# Nanobody substitutions at a site on a ribonuclease P protein

An arginine projects from a strand of the target, next to a hydrophobic patch bordered by loops and helices. The target is the ribonuclease P protein component from Alphaproteobacteria, and the binder was a 118-residue nanobody (VHH). All structures and binding effects described here were computed, not measured.

Target sequence: MFSKPVKIKKRPDFLRIAKNGVKEVRSGLVLQALRRETPTESNPEPAIRIGYTASKKIGKAVVRNRAKRRLRALCAELLPVEGIHGFDYVVIARFKTAGAPYQKLFNELQDALRCIKNVAD

Starting nanobody: QVQLVQSGGGLVQAGGSLRLSCAASVRDFNRYAIGWYRQAPGKQRELVADIYGERFPRYADSGKGRFTISRDNAKNTVYLQMNRLKPEDTAVYYCHAYGATYSGESAWGQGTQVTVSS

Computed backbone of the complex, before any changes:
Amino acid sequence: MFSKPVKIKKRPDFLRIAKNGVKEVRSGLVLQALRRETPTESNPEPAIRIGYTASKKIGKAVVRNRAKRRLRALCAELLPVEGIHGFDYVVIARFKTAGAPYQKLFNELQDALRCIKNVAD
Amino acid sequence: QVQLVQSGGGLVQAGGSLRLSCAASVRDFNRYAIGWYRQAPGKQRELVADIYGERFPRYADSGKGRFTISRDNAKNTVYLQMNRLKPEDTAVYYCHAYGATYSGESAWGQGTQVTVSS
Repeated sequence: MFSKPVKIKKRPDFLRIAKNGVKEVRSGLVLQALRRETPTESNPEPAIRIGYTASKKIGKAVVRNRAKRRLRALCAELLPVEGIHGFDYVVIARFKTAGAPYQKLFNELQDALRCIKNVAD
Repeated sequence: QVQLVQSGGGLVQAGGSLRLSCAASVRDFNRYAIGWYRQAPGKQRELVADIYGERFPRYADSGKGRFTISRDNAKNTVYLQMNRLKPEDTAVYYCHAYGATYSGESAWGQGTQVTVSS
């Protein structure tokens, strides 16, 4: 029923989303969201796409990899329920991502995704 | 099941304007992306414009700068304002909705003819 998110891998996609997307900033993460152009075929947009970044500013490779693993786990739980078909998302690690309580990061990502959906609840 | 009722359309001279309306029979209007496709004879149906929520409109290049999509959440209705119409805009215009946060829900309106004469 719900499509699994597809991973964004290519640098041009990350740059396009960073330039054109909407940002939602939280203490433990930043969410970027951009609605893709609809394909010329008549089918609905097939998937939510998701990318993860962690700059060298947040720490050494071990820290960055831990942060990304935590963000991947959060998105695996939240995008099937909160994600919007036809959107590209990038979740950016911040200094606190590797060490913050998981539930705090979960609440922040959920809130950010809901802000993108423009849901009052 | 989503049902879409279109209104508007008709015959207009080049340079003129039309407003298309599409009313949706849904409770959670905000979870749908709603807009218009068009199909000229012998061509494939193509996106004209759609909108998700209030913040995410999309426009095909063919109507960019001339067409404006908007929504009225109180009436569950989306509008396409088409200005400076050209003969190339002649087509059947179909309202389309899909549930952006759910799979399997989509619907098409009945279609409305737009004819732009020179």

Numbering is sequential along each chain. Initially, the nanobody's CDR2 loop surrounded that arginine, Arg35, with Asp50 forming a salt bridge to it, while CDR3 lay along the target's Ile84 and His85. Each mutant was made from the running best and compared with it.

## 1. Y52G/R58L

Y52G/R58L was predicted to diminish binding. In CDR2, Tyr52 had packed against the target's Arg35, Ile84 and Phe87, while Arg58 had hydrogen-bonded to Thr38 and the Arg36 backbone. The mutant had no reliable pose. Losing either the ring or the hydrogen-bond donor could have been responsible.

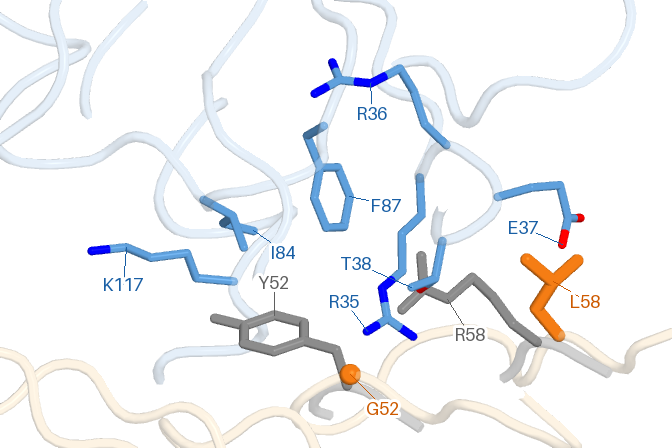
R58L and Y52G laid onto the earlier pose near Arg35, Thr38 and Ile84, with old side chains gray, new ones orange and target residues blue. Dashes in these pictures mark polar contacts in a single prediction; a bond that most other predictions lack is treated as absent in the text.

## 2. Y52W/R55H/Y102N

Predicted affinity was lower for Y52W/R55H/Y102N. Tryptophan enlarged the ring at 52, and histidine shortened the CDR2 residue that had hydrogen-bonded to the target's Cys115 backbone. In CDR3, Tyr102 had only grazed the target's Phe2 and His85. Crowding or lost reach was plausible, but the new placement was too uncertain to tell.

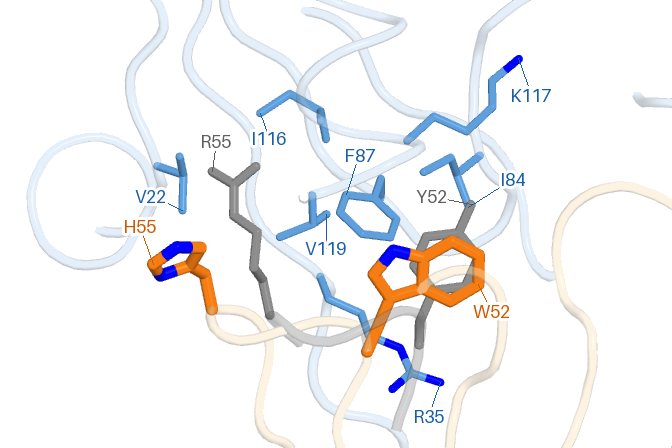
Y52W and R55H near the target's Val22, Arg35, Phe87 and Ile116.

## 3. R55Y/R58D/S103D

R55Y/R58D/S103D gave a predicted loss, with no dependable pose. It replaced both CDR2 arginines and the CDR3 serine that had hydrogen-bonded to the target's Met1 backbone. Arg58 had sat close to the like-charged target Arg35, so an acid might have seemed suitable. However, aspartate cannot donate the same hydrogen bonds and may have repelled the target's Glu37.

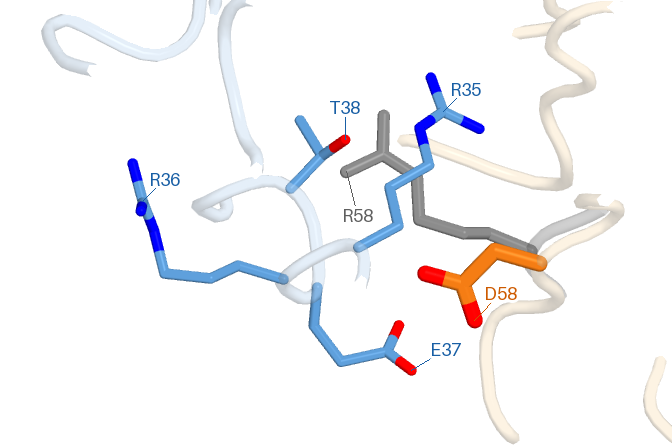
R58D laid onto the earlier pose beside target residues Arg35 to Thr38.

## 4. D50Y/R58W

The modelled interaction got weaker with D50Y/R58W. Tyrosine removed the charge needed for the salt bridge to the target's Arg35, and tryptophan replaced the flexible arginine that had reached Thr38. Aromatic rings can stack on arginine, but no convincing arrangement emerged here.

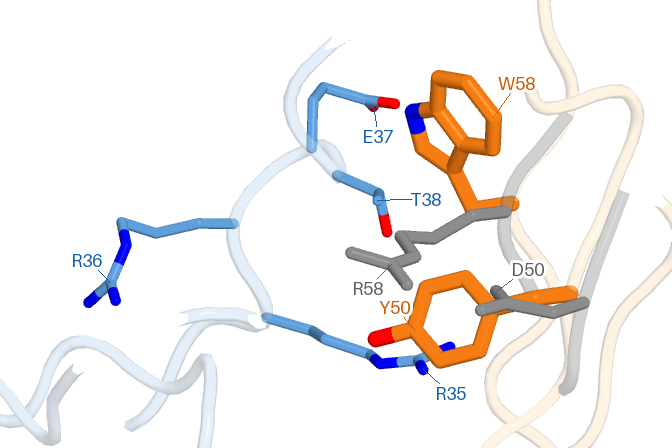
R58W and D50Y laid onto the earlier pose near the target's Arg35, Glu37 and Thr38.

## 5. Y52M/F56Y/R58S

Y52M/F56Y/R58S was predicted to be damaging. Phe56 in CDR2 had rested on the target's Val22, Arg35, Phe87 and Ile116, a largely nonpolar setting that may not suit a hydroxyl. The ring at 52 and the long side chain at 58 were also gone, and the pose became uncertain. Every mutant that replaced Arg58 had now fared worse, though always with other substitutions present.

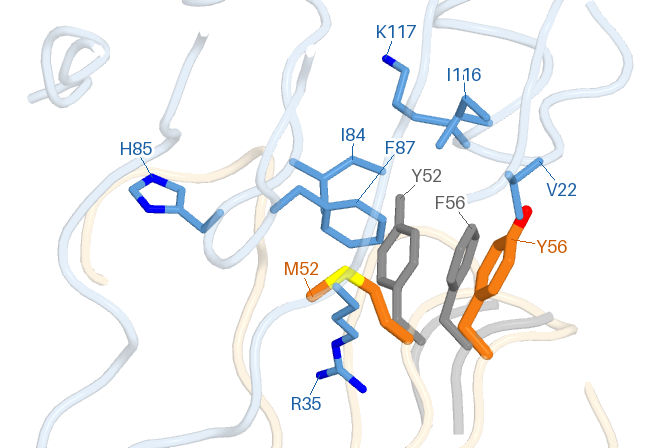
F56Y and Y52M laid onto the earlier pose near the target's Val22, Arg35, Ile84 and Phe87.

## 6. A100V/Y102S

For A100V/Y102S, both in CDR3, predicted affinity fell. Ala100 had made a backbone-to-backbone hydrogen bond with the target's His85, whereas Tyr102 had made little contact. Valine branches close to the backbone and might have disturbed that pairing, or the tyrosine might have supported the loop. No trustworthy pose was available to distinguish these ideas.

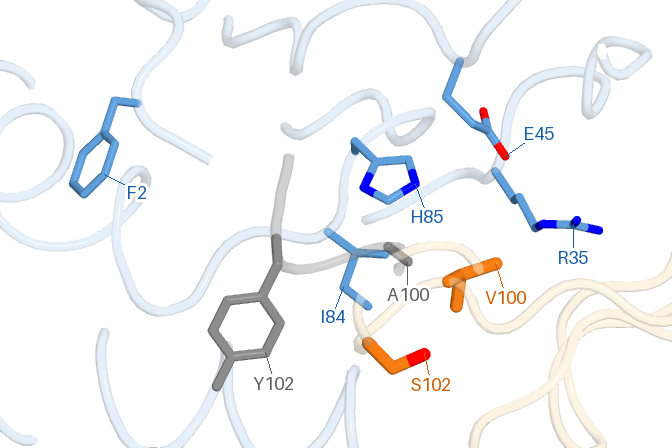
A100V and Y102S near the target's Phe2, Ile84 and His85.

## 7. G99E

G99E was predicted to boost binding and became the running best. Gly99 in CDR3 had only brushed the target's His85, and glutamate made no persistent contact, while the binder's Thr101 stopped packing on the target's Ile84. The contacts did not explain the gain. Replacing a flexible glycine may have steadied the loop.

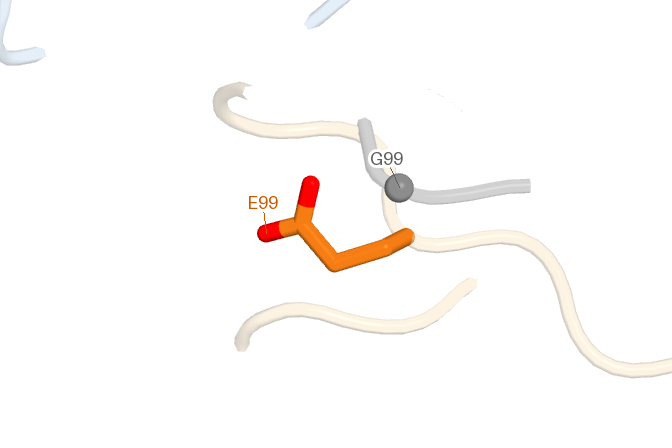
G99E, with no target residue close enough to be drawn.

## 8. I51E/F56L

I51E/F56L produced a large predicted loss and could not be placed reliably. Leucine offered less surface than Phe56 to the target's Val22, Phe87 and Ile116. Ile51 had scarcely contacted the target's Arg35, but this CDR2 position usually faces the nanobody core, where a charge could be disruptive.

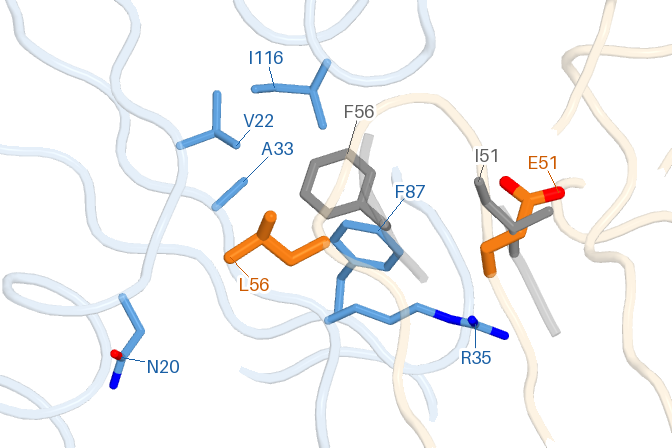
F56L and I51E laid onto the earlier pose near the target's Val22, Arg35, Phe87 and Ile116.

## 9. Y52F/F56W/A100L

Predicted affinity was higher for Y52F/F56W/A100L, which was carried forward. Phe52 kept the tyrosine's packing on the target's Arg35, Ile84 and Phe87. Trp56 retained the old contacts, including a backbone hydrogen bond to the target's Arg35, and added packing on Leu34 and a hydrogen bond to the Ile116 backbone, presumably through its indole NH. Leu100 preserved the pairing with the target's His85 and reached Ile84. Fuller coverage of the hydrophobic patch probably helped, although no substitution was isolated.

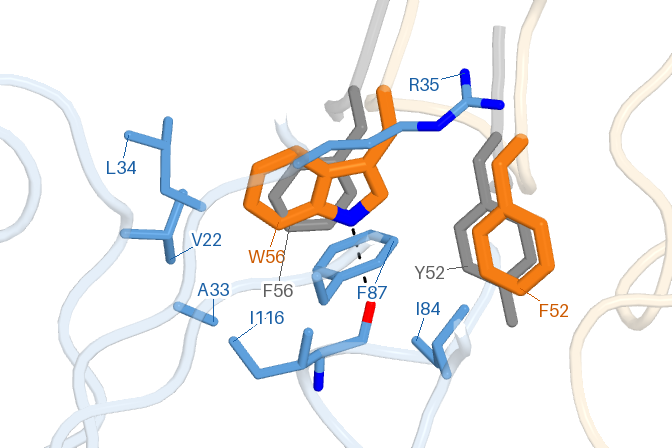
F56W and Y52F among the target's Val22, Leu34, Arg35, Ile84, Phe87 and Ile116.

## 10. G104L

G104L was predicted to be tolerated, with essentially no change, and was not kept. Gly104 in CDR3 had lightly touched the target's Phe2. Leucine packed on the target's Glu45 and His85, but the binder's Tyr98 lost its packing on Phe2, so the changes may have cancelled.

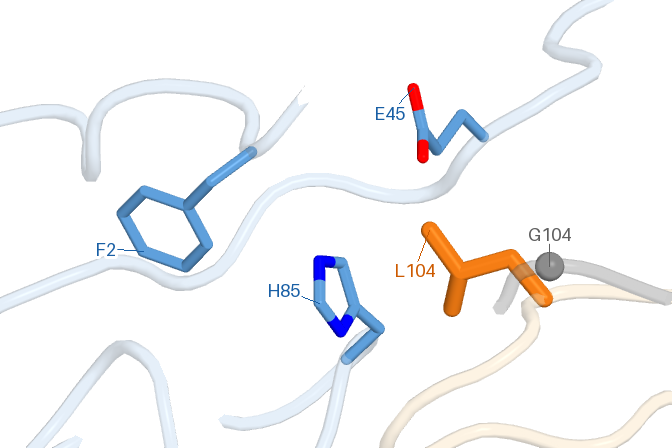
G104L near the target's Phe2, Glu45 and His85.

## 11. L100F

L100F alone was predicted to diminish binding sharply. Leu100 had combined packing on the target's Ile84 with backbone pairing to His85, whereas the mutant had no credible pose. A rigid ring was probably too bulky for a position held so close to the target.

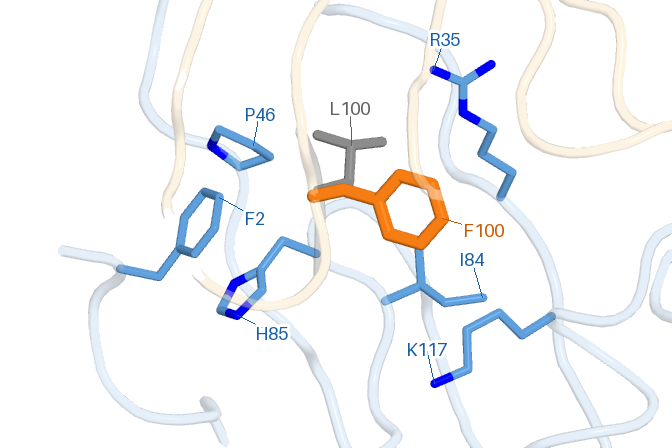
L100F laid onto the earlier pose near the target's Pro46, Ile84 and His85.

## 12. G104Y

The modelled interaction was weaker with G104Y. Unlike glycine, tyrosine packed on the target's Met1, Phe2 and His85. The binder's Arg55 and Arg58 also gained packing on Val22 and Glu37, respectively, but its Tyr98 lost both Phe2 and Pro46. The new ring may have displaced a more useful neighbour than leucine's smaller side chain could, leaving Tyr98 less well seated.

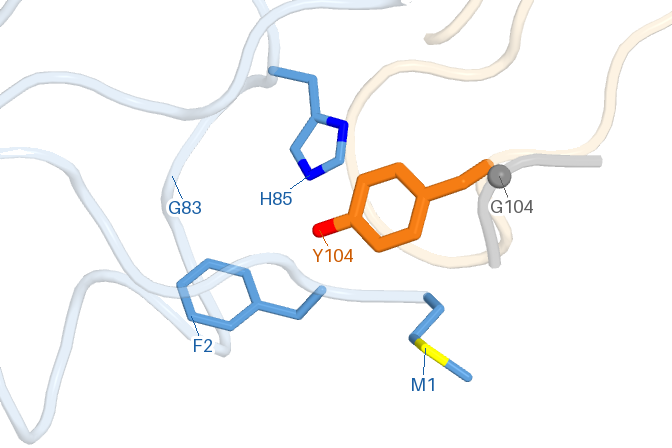
G104Y against the target's Met1, Phe2 and His85.

## 13. N30Y/F52G

Predicted affinity was far lower for N30Y/F52G, whose pose was unresolved. Asn30 in CDR1 had made no lasting contact, while Phe52 had covered the target's Arg35, Ile84 and Phe87. Removing that ring was the likelier cause, consistent with mutant 1, although neither tested glycine alone.

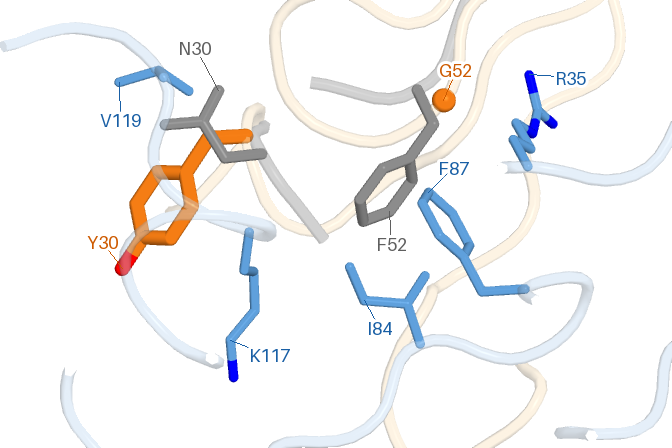
F52G and N30Y laid onto the earlier pose near the target's Arg35, Ile84, Phe87 and Lys117.

## 14. I51E/L100V

I51E/L100V was predicted to be severely damaging. Yet Val100 kept leucine's contacts with the target's Ile84 and His85, and Glu51, like isoleucine, only skimmed Arg35. The binder's Phe52 lost its packing on Arg35, a small change for so large an effect. A buried charge may have strained CDR2, but both new residues had appeared in earlier predicted losses, so neither could be singled out.

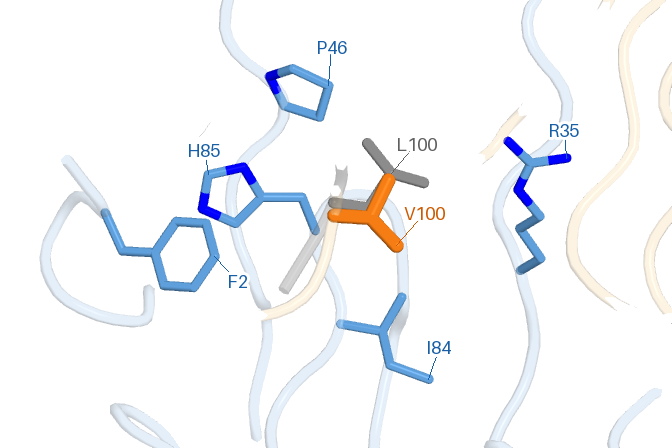
L100V near the target's Pro46, Ile84 and His85.

## 15. F52D/L100H/G104M

A large predicted loss followed F52D/L100H/G104M, and no firm pose was found. Aspartate put a charge where Phe52 had met the target's Ile84 and Phe87, while histidine put a polar ring where Leu100 had met Ile84. Both plausibly mismatched the hydrophobic surface. The effect of methionine at the peripheral position 104 could not be separated.

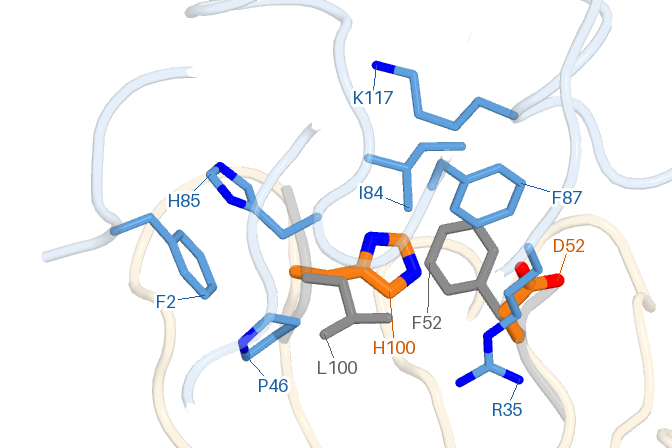
L100H and F52D laid onto the earlier pose near the target's Arg35, Ile84, His85 and Phe87.

## 16. N30D/T101I

N30D/T101I was predicted to be advantageous and became the running best. Asp30, like asparagine, had no steady contact. Thr101 had merely grazed the target around Gly83 and Lys117, whereas isoleucine packed on Ile84, suggesting a better nonpolar match. The binder's Tyr102 gained a hydrogen bond to the Val81 backbone, Leu100 gained another to His85, and Arg55 packed on Val22. Phe52 lost its packing on the target's Arg35, so that contact appeared dispensable.

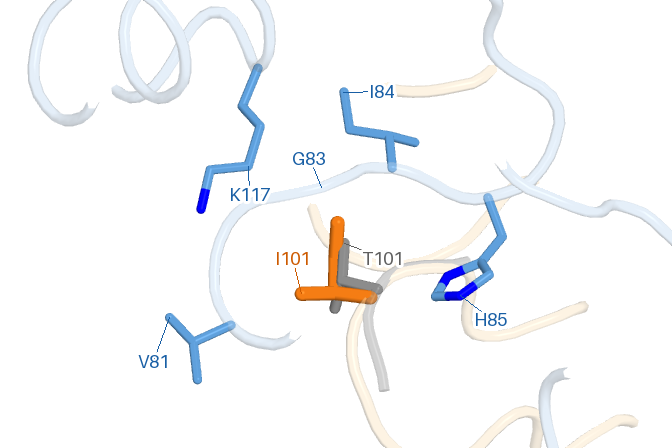
T101I near the target's Val81, Gly83, Ile84 and Lys117.

## 17. R31D/P57A/G104R

With R31D/P57A/G104R, the modelled interaction got much weaker. Arg31 in CDR1 had made no steady contact, and Pro57 and Gly104 had lightly touched the target's Arg35 and Phe2, respectively. None of the replacements held a contact. The pose shifted, and the binder's Tyr98 and Tyr102 lost the target's Phe2 and Val81. Altered charge or bulk at 104 may have moved the loops.

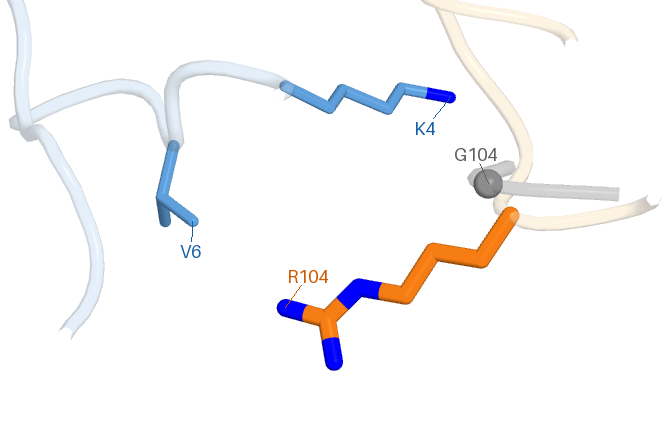
G104R near the target's Lys4 and Val6, with the old binder laid onto the new pose.

## 18. E54N/P57A/E99R

E54N/P57A/E99R gave a predicted gain and was kept. Glu54 in CDR2 had hardly reached the target's Asn118. Asparagine packed on it, hydrogen-bonded to its backbone and paired backbone-to-backbone with Lys117, a plausible source of the gain. Ala57 made no steady contact, and Arg99, like glutamate, only brushed the target's Phe2.

Elsewhere, the binder's Asp30 gained packing on Lys117 and its Ile101 on Glu82. The hydrogen bonds added in mutant 16 were lost, as was the packing of Tyr98 on the target's Phe2. The presence of P57A here suggested that it had not by itself caused the preceding loss.

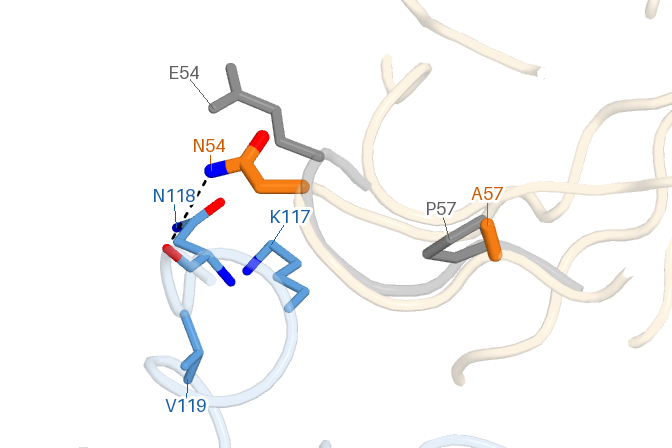
E54N and P57A, with the target's Lys117, Asn118 and Val119.

## What the predictions favor

Mutant 18 was the best design overall, with a confidently modelled interface and far higher predicted affinity than the start. It carried N30D/Y52F/E54N/F56W/P57A/E99R/A100L/T101I.

Final nanobody: QVQLVQSGGGLVQAGGSLRLSCAASVRDFDRYAIGWYRQAPGKQRELVADIFGNRWARYADSGKGRFTISRDNAKNTVYLQMNRLKPEDTAVYYCHAYRLIYSGESAWGQGTQVTVSS

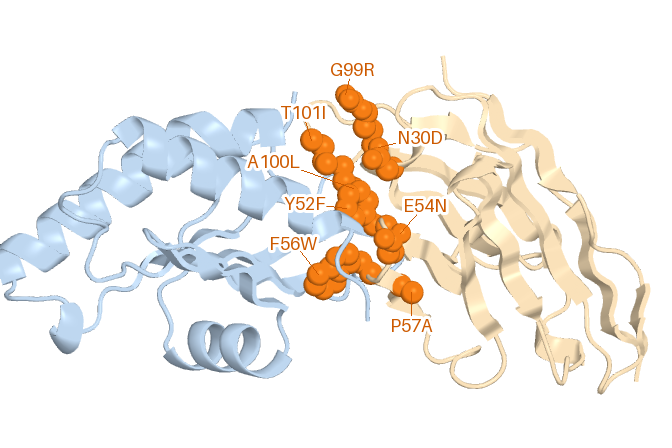
The final complex, with the target pale blue, the binder pale orange and side chains that differ from the start as orange spheres.

The predictions favored an aromatic CDR2 over the target's hydrophobic patch, with phenylalanine at 52 on Ile84 and Phe87, and tryptophan at 56 spanning Val22 to Ile116. Polar binder residues framed these rings: Asp50 paired with Arg35, Arg58 bonded to Thr38, and Asn54 met the helix at Lys117 and Asn118. In CDR3, they favored leucine at 100 and isoleucine at 101 against the target's Ile84, with the backbone pairing to His85 intact and Tyr98 seated on Pro46.

The clearest things to avoid, each tested alone, were phenylalanine at 100 and tyrosine at 104. Combined substitutions also argued against removing the ring at 52 or 56, placing an acid at 51, or replacing Asp50 or Arg58.